The target was an antibiotic biosynthesis monooxygenase from Gammaproteobacteria, and the sequence shown may be one domain of it. The binder was a nanobody, a single antibody domain that makes most of its contacts through three loops, CDR1 to CDR3. Residues were numbered sequentially along each chain shown.

Target sequence: MFIVTVVFEIKPEKLQNFMTEMLLQADNSLLLEPDCHQFDVCQETDEPNRVFLYEVYSNEPAFQVHLASEHFATFSAHTHEWINEKTVNTWLRS

Starting binder sequence: DVQLVESGGGLVQPGGSLRLSCAASESILSYYLMAWYRQGPGEQRELVAVIYRIGIIKYADSVKGRFTISRDNAKNMVYLLMSNLRPEDTAVYYCNRKKRAPWGQGTQVTVSS

In silico complex, binder last:
């Protein structure tokens, strides 16, 4: 399994709009991508504008399919101005 | 893991109605999208209806206006109300949280004149 973790720092005034778009994107990945197995959207307990994603794919090529998808492009276009910082890490499940 | 059990299928005449139920083993339906799929004889499994966790609902064109998906998070239930049924709606119906395995046993719907 190929694991992706993402941490966003979101502009506080856009947080509600971002969460709506983020949850829509998570469900689109689960519905439309056969090789997306898990897509969790979390907020830090004391810093709700800090958003964490835990994503599970079959392999790295499956993650590339996600990045190339129309629903990901739509998400990115809608949200890019709301994001102060985005950190992406990738992992292999031992 | 969440287990999903389909029920409510049966034999019905064309123009009839059925309500399918999907029971979840845990109180977590608000954290997942839920979808109904169907597989007719010799056919590929196809998406019929979906309810997103934020409440957006989508239908396949072949069922739009005839089928209604809903959920009751307090009861851990997802429903598919099927109206004005046609012979081409004959299939095994499945509920799932995602596009792939594992699948439940499903519930058979047969529309026969």
């Amino acid at each position: 399994m190929f694991i992706v973790t993402v941490v966003f720092e979101i502009k506080p005034e856009k947080l509600q709009n971002f969460m709506t778009e983020m949850l829509l994107q998570a469900d689109n990945s689960l519905l439309l991508e056969p090789d997306c197995h898990q897509f969790d959207v979390c907020q830090e307990t004391d810093e709700p504008n800090r958003v964490f994603l835990y994503e599970v794919y079959s392999n790295e090529p499956a993650f590339q399919v996600h990045l190339a998808s129309e629903h990901f492009a739509t998400f990115s276009a809608h949200t890019h101005e709301w994001i102060n910082e985005k950190t992406v890490n990738t992992w292999l499940r031992s | 893991d969440v287990q999903l059990v389909e029920s409510g299928g049966g034999l019905v005449q064309p123009g009839g109605s059925l309500r399918l139920s999907c029971a979840a083993s845990e109180s977590i339906l608000s954290y997942y999208l839920m979808a109904w799929y169907r597989q007719g004889p010799g056919e590929q499994r196809e998406l019929v209806a979906v309810i997103y966790r934020i409440g957006i609902i989508k239908y396949a064109d072949s069922v739009k206006g005839r089928f209604t998906i809903s959920r009751d998070n307090a009861k851990n239930m997802v429903y598919l109300l099927m109206s004005n049924l046609r012979p081409e709606d004959t299939a095994v119906y499945y509920c799932n949280r995602k596009k792939r395995a594992p699948w439940g046993q499903g519930t058979q719907v047969t529309v026969s004149s």

Every structure here, and every binding outcome read from one, was computed rather than measured. In the starting model, the nanobody sat against a helical stretch of the target and the loop that follows it. In CDR1, Leu33 lay against target Asp27. In CDR2, Val50 touched target Leu31, Ile54 rested on target Leu23 and Leu24, and Tyr52 covered Leu24, Asp27, Asn28 and Leu31 while hydrogen-bonding to Asn28. Arg53 formed a salt bridge with target Asp27, and its backbone hydrogen-bonded to the same residue. Framework Leu47 also met target Leu31. In CDR3, Arg100 reached Pro34, Asp35 and His37 of the target. This design was the first baseline, and each variant was compared with the best design so far.

When L33N was modeled, the complex with the target was predicted to be strongly destabilized. Binder Leu33, in CDR1, had rested against target Asp27; with asparagine there, the model no longer settled into a trustworthy arrangement. Asparagine is polar where leucine is greasy, which probably suited this contact poorly. The baseline kept Leu33.

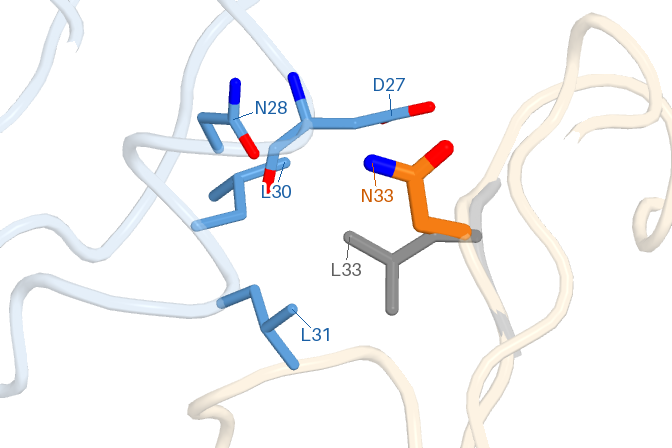
The L33N swap laid onto the earlier design's pose, with the old side chain in gray, the new one in orange, and target residues Asp27, Asn28, Leu30 and Leu31 in blue. These views use one predicted model apiece and draw its polar contacts as dashes; the text goes by what most predictions agree on, which may be fewer bonds.

With R53S, this binder was predicted to grip the target much worse. Arg53, in CDR2, had paired its positive charge with target Asp27 and also touched Leu23. Serine is small and uncharged, so it could not have replaced that salt bridge, a likely reason for the loss of a reliable pose. The swap was dropped.

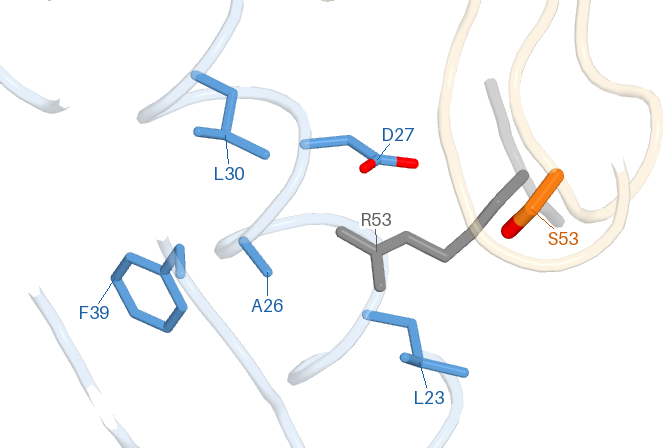
The R53S swap laid onto the earlier design's pose, near target residues Leu23, Ala26, Asp27, Leu30 and Phe39.

Variant R53Y behaved in the model as a badly compromised binder. The same CDR2 arginine, with its salt bridge to target Asp27, gave way to a large aromatic side chain, and again no dependable pose emerged. Tyrosine offers bulk and a hydroxyl group but no positive charge to answer the aspartate, which may be why size did not help. Arg53 stayed.

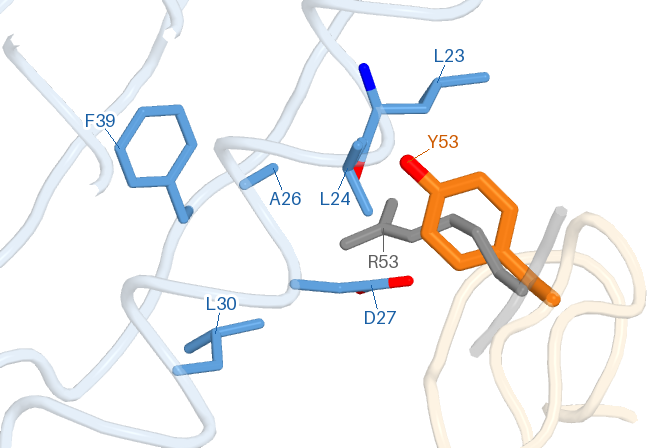
The R53Y swap laid onto the earlier design's pose, near target residues Leu23, Leu24, Ala26, Asp27, Leu30 and Phe39.

When L33F was modeled, the complex with the target was predicted to be stabilized. Leu33 had touched only target Asp27, whereas Phe33 lay against Asp27, Leu30 and Leu31. Elsewhere in the binder, Ile56 gained contact with target Leu24. The larger, aromatic side chain probably offered more nonpolar surface to the two leucines. L33F was carried forward as the new baseline.

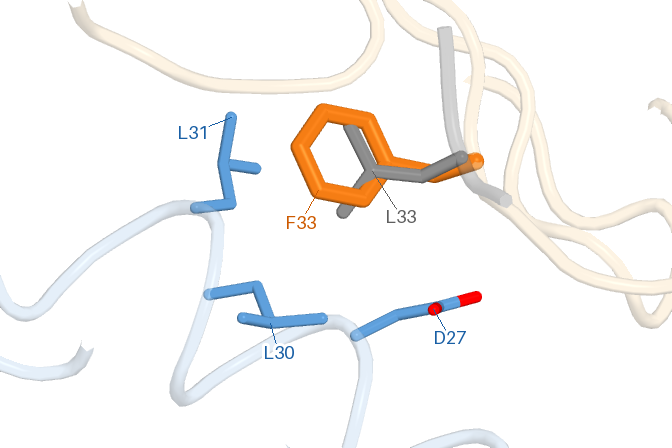
The L33F swap beside target residues Asp27, Leu30 and Leu31.

With Y52H and R100H together, this binder was predicted to grip the target much worse. Tyr52, in CDR2, had covered target Leu24, Asp27, Asn28 and Leu31 and hydrogen-bonded to Asn28; Arg100, in CDR3, had hydrogen-bonded to the backbone of Pro34 and to His37. Neither histidine could be placed with confidence. Histidine is smaller than either residue it replaced, so contact was probably lost, but the pair cannot show which swap did the harm. Both were rejected.

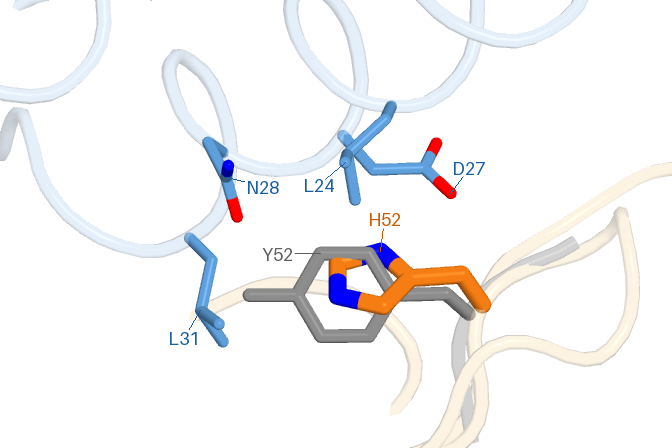
The Y52H swap beside target residues Leu24, Asp27, Asn28 and Leu31.

Variant L29I, F33I, K99R behaved in the model as a compromised binder, though the drop was not among the largest. Residue 29, in CDR1, had no steady target contact before or after. Ile33 kept Asp27 and Leu31 but lost target Leu30, while Arg99, in CDR3, rested on Pro34 more firmly than Lys99 had. Binder Arg53 also lost its contact with Leu23. Isoleucine is smaller than phenylalanine and not aromatic, a plausible contributor, but the three swaps were not separated. The baseline was unchanged.

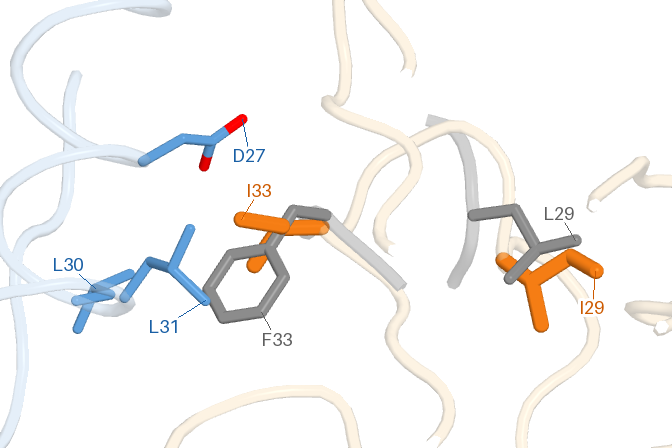
The F33I and L29I swaps, with target residues Asp27, Leu30 and Leu31.

When Y52T was modeled, the complex with the target was predicted to be strongly destabilized. This swap tested CDR2 position 52 alone. Tyrosine's broad contact with target Leu24, Asp27, Asn28 and Leu31, and its hydrogen bond to Asn28, gave way to a model with no trustworthy pose. Threonine keeps a hydroxyl group but lacks the aromatic ring, so it was probably too small to cover the same surface. Tyr52 was retained.

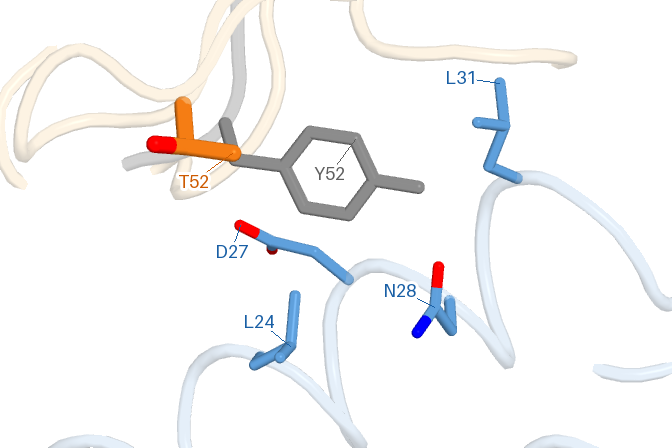
The Y52T swap laid onto the earlier design's pose, near target residues Leu24, Asp27, Asn28 and Leu31.

With M34I, I56L and R100K together, this binder was predicted to grip the target better. Residue 34, in CDR1, had no steady target contact either way. Leu56, in CDR2, made only marginal contact with target Leu24, where Ile56 had rested on it. In CDR3, Lys100 kept a hydrogen bond to target His37 but gave up those to Pro34, and framework Leu47 moved off Leu31. The listed contacts thinned, so they do not explain the gain, nor can it be assigned to one swap. All three were carried forward.

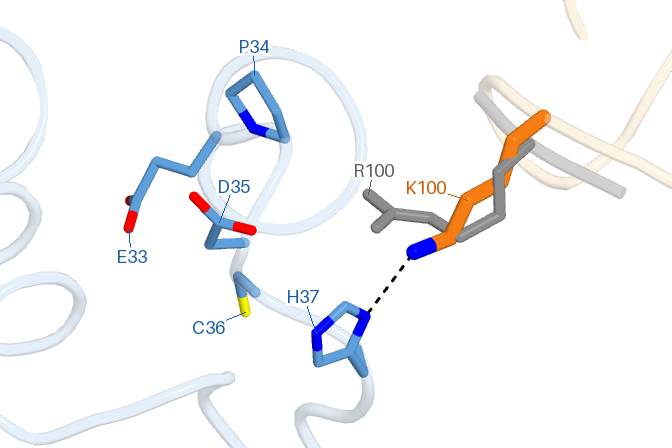
The R100K swap beside target residues Glu33, Pro34, Asp35, Cys36 and His37.

Variant I28P behaved in the model as an improved binder. Position 28, in CDR1, touched nothing steadily on the target before or after. The changes appeared in CDR3: Lys98 hydrogen-bonded to the backbone of target His37, the backbones of Lys99 and target Leu30 hydrogen-bonded, and Lys100 exchanged its hydrogen bond to His37 for contact with Pro34. Proline is unusually rigid, so an indirect effect on loop shape is possible, though the contacts do not prove it. I28P joined the baseline.

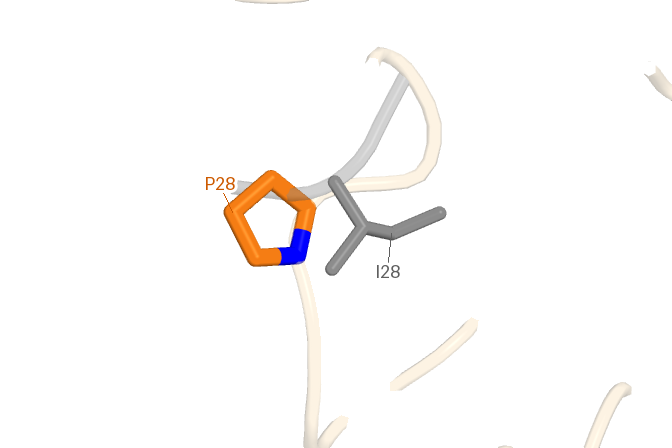
The I28P swap, with no target residue close enough to be drawn.

When I54L, L56R and K100R were modeled together, the complex with the target was predicted to be strongly destabilized. In CDR2, Leu54 touched target Thr20 and Leu23 where Ile54 had touched Leu23 and Leu24, and Arg56 lay against Leu24. In CDR3, Lys100 had met Pro34 and formed a salt bridge with Asp35; Arg100 turned to His37 instead. The Lys98 and Lys99 hydrogen bonds also vanished. Losing the charge pairing with Asp35 may have contributed, but the swaps were not tested apart. None was kept.

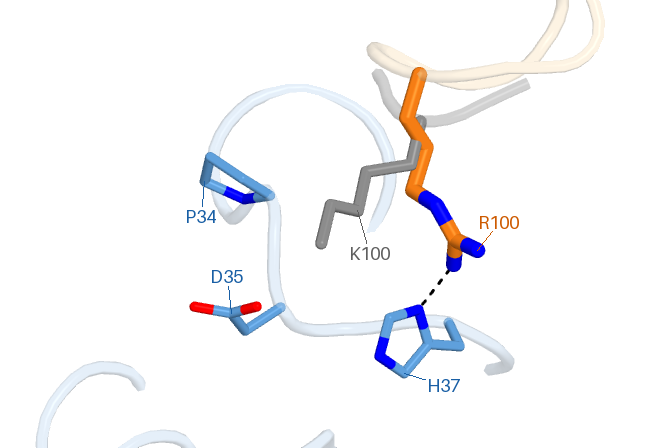
The K100R swap beside target residues Pro34, Asp35 and His37.

With V50F and I54Y together, this binder was predicted to grip the target much worse. Both positions are in CDR2: Val50 had only grazed target Leu31, while Ile54 rested on Leu23 and Leu24. Neither aromatic replacement had a dependable pose. Both are much bulkier than the residues they replaced, so crowding is a reasonable suspicion, without saying which mattered more. The baseline kept valine and isoleucine.

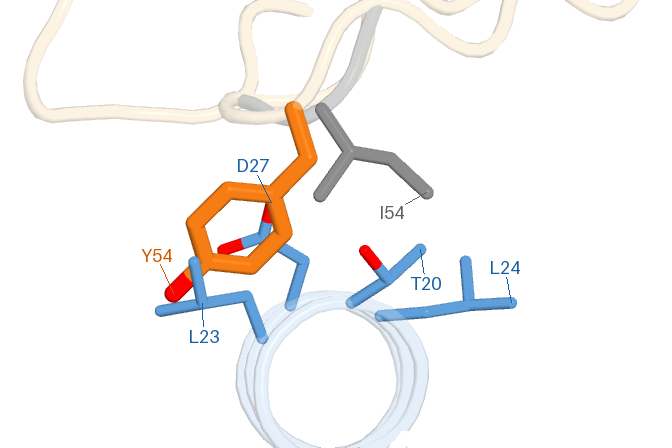
The I54Y swap laid onto the earlier design's pose, near target residues Thr20, Leu23, Leu24 and Asp27.

Variant R53F behaved in the model as a badly compromised binder. Arg53 still held target Asp27 through its salt bridge, side-chain contact and a backbone hydrogen bond. With phenylalanine, no reliable pose was found. An uncharged aromatic ring cannot form a salt bridge with aspartate, the likeliest weakness here. Arg53 remained.

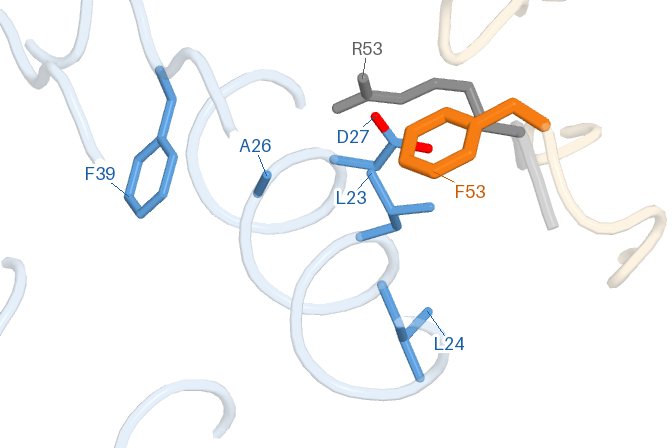
The R53F swap laid onto the earlier design's pose, near target residues Leu23, Leu24, Ala26, Asp27 and Phe39.

When K98G was modeled, the complex with the target was predicted to be stabilized. Lys98, in CDR3, had hydrogen-bonded to the backbone of target His37; Gly98 made no steady contact. Framework Leu47 regained Leu31, and Lys100 moved from Pro34 to His37, but Lys99 lost both its backbone hydrogen bond with Leu30 and its contact with Pro34. This mixed exchange does not clearly explain the improvement. K98G was carried forward.

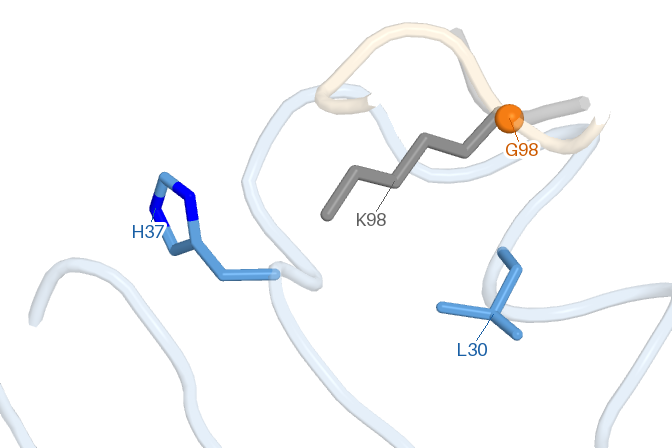
The K98G swap, with target residues Leu30 and His37.

With R53N, this binder was predicted to grip the target much worse. The arginine's salt bridge, packing and backbone hydrogen bond had all centered on target Asp27, and the model with asparagine had no trustworthy pose. Asparagine is polar but shorter and neutral, so polarity alone was probably not enough. The swap was discarded.

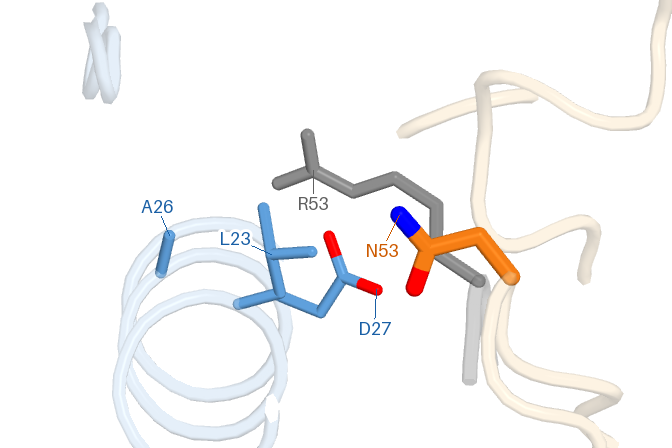
The R53N swap laid onto the earlier design's pose, near target residues Leu23, Ala26 and Asp27.

Variant V50M, Y52F behaved in the model as a badly compromised binder. Met50 still rested on target Leu31, as Val50 had. Phe52 kept Leu24 and Asp27 but lost contact with Asn28 and the hydrogen bond to it. Phe33 also left Leu30, and Leu47 left Leu31, despite new contacts from Arg53 and Lys100. Phenylalanine lacks tyrosine's hydroxyl group, which may account for part of the loss, although V50M was not tested separately. Both swaps were rejected.

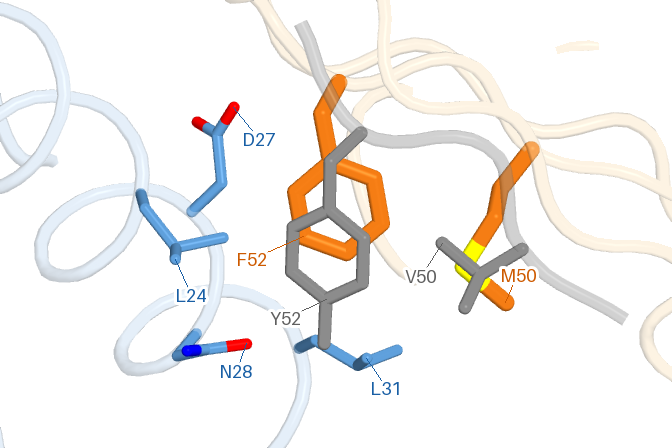
The Y52F and V50M swaps, with target residues Leu24, Asp27, Asn28 and Leu31.

When R53Q was modeled, the complex with the target was predicted to be strongly destabilized. Here the pose held: Gln53 still touched target Asp27, hydrogen-bonded to it, and kept the backbone hydrogen bond. What disappeared was the salt bridge. Glutamine is polar but neutral, so the missing positive charge is the most likely reason. Arg53 stayed in the baseline.

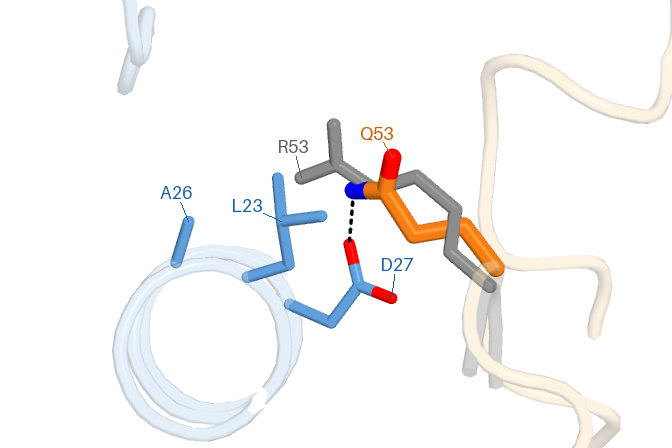
The R53Q swap beside target residues Leu23, Ala26 and Asp27.

With Y31D and A101S together, this binder was predicted to grip the target better. Neither residue 31, in CDR1, nor residue 101, in CDR3, had a steady target contact before or after. The gains came at Lys100, which now touched target Leu30 and hydrogen-bonded to the backbones of Glu33 and Cys36. The swaps may have acted indirectly, but the contacts do not show how, or which one mattered. Both were carried forward.

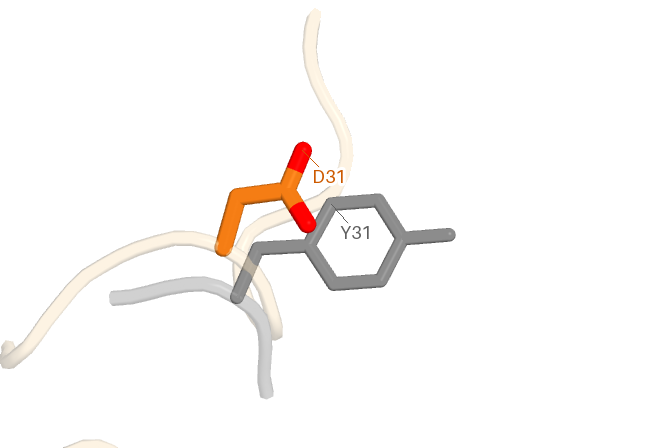
The Y31D swap, with no target residue close enough to be drawn.

That last variant was the overall best, with a large predicted gain over the starting design and a confidently modeled interface.

Final binder sequence: DVQLVESGGGLVQPGGSLRLSCAASESPLSDYFIAWYRQGPGEQRELVAVIYRIGLIKYADSVKGRFTISRDNAKNMVYLLMSNLRPEDTAVYYCNRGKKSPWGQGTQVTVSS

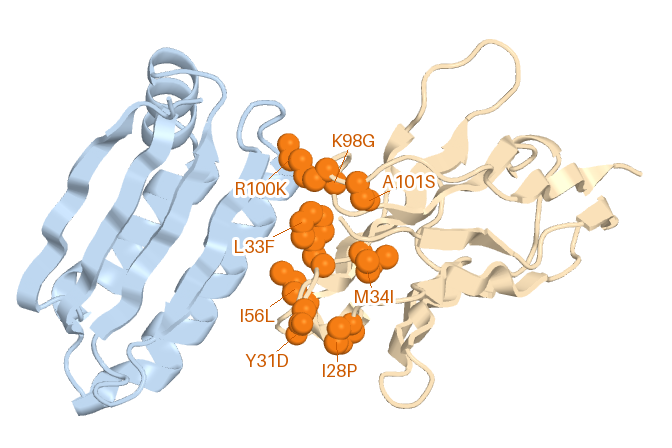
The whole final complex, with the target in pale blue, the binder in pale orange, and the side chains that differ from the start as orange spheres.

The predictions favored a binder that meets this target's helix with both charge and nonpolar surface. Position 53 called most clearly for arginine opposite target Asp27: serine, tyrosine, phenylalanine, asparagine and glutamine all failed badly, so neutral side chains are best avoided there. Position 52 favored tyrosine, which covered Leu24, Asp27 and Asn28 and hydrogen-bonded to Asn28; threonine alone failed, and histidine and phenylalanine failed in company. Position 33 favored phenylalanine against Asp27, Leu30 and Leu31, with leucine weaker and polar asparagine much worse; isoleucine lost ground only as part of a group.

Other lessons are softer. Val50 and Ile54 supplied compact nonpolar contacts with the target's leucines, and their replacements failed only in combinations. Framework Leu47 touched Leu31 but was never varied. Lys100 served the final design well beside the loop from Glu33 to Cys36, yet its advantage over arginine was never isolated. Finally, I28P and K98G each helped alone without making a steady contact of their own, so residues beyond the direct interface also deserve testing.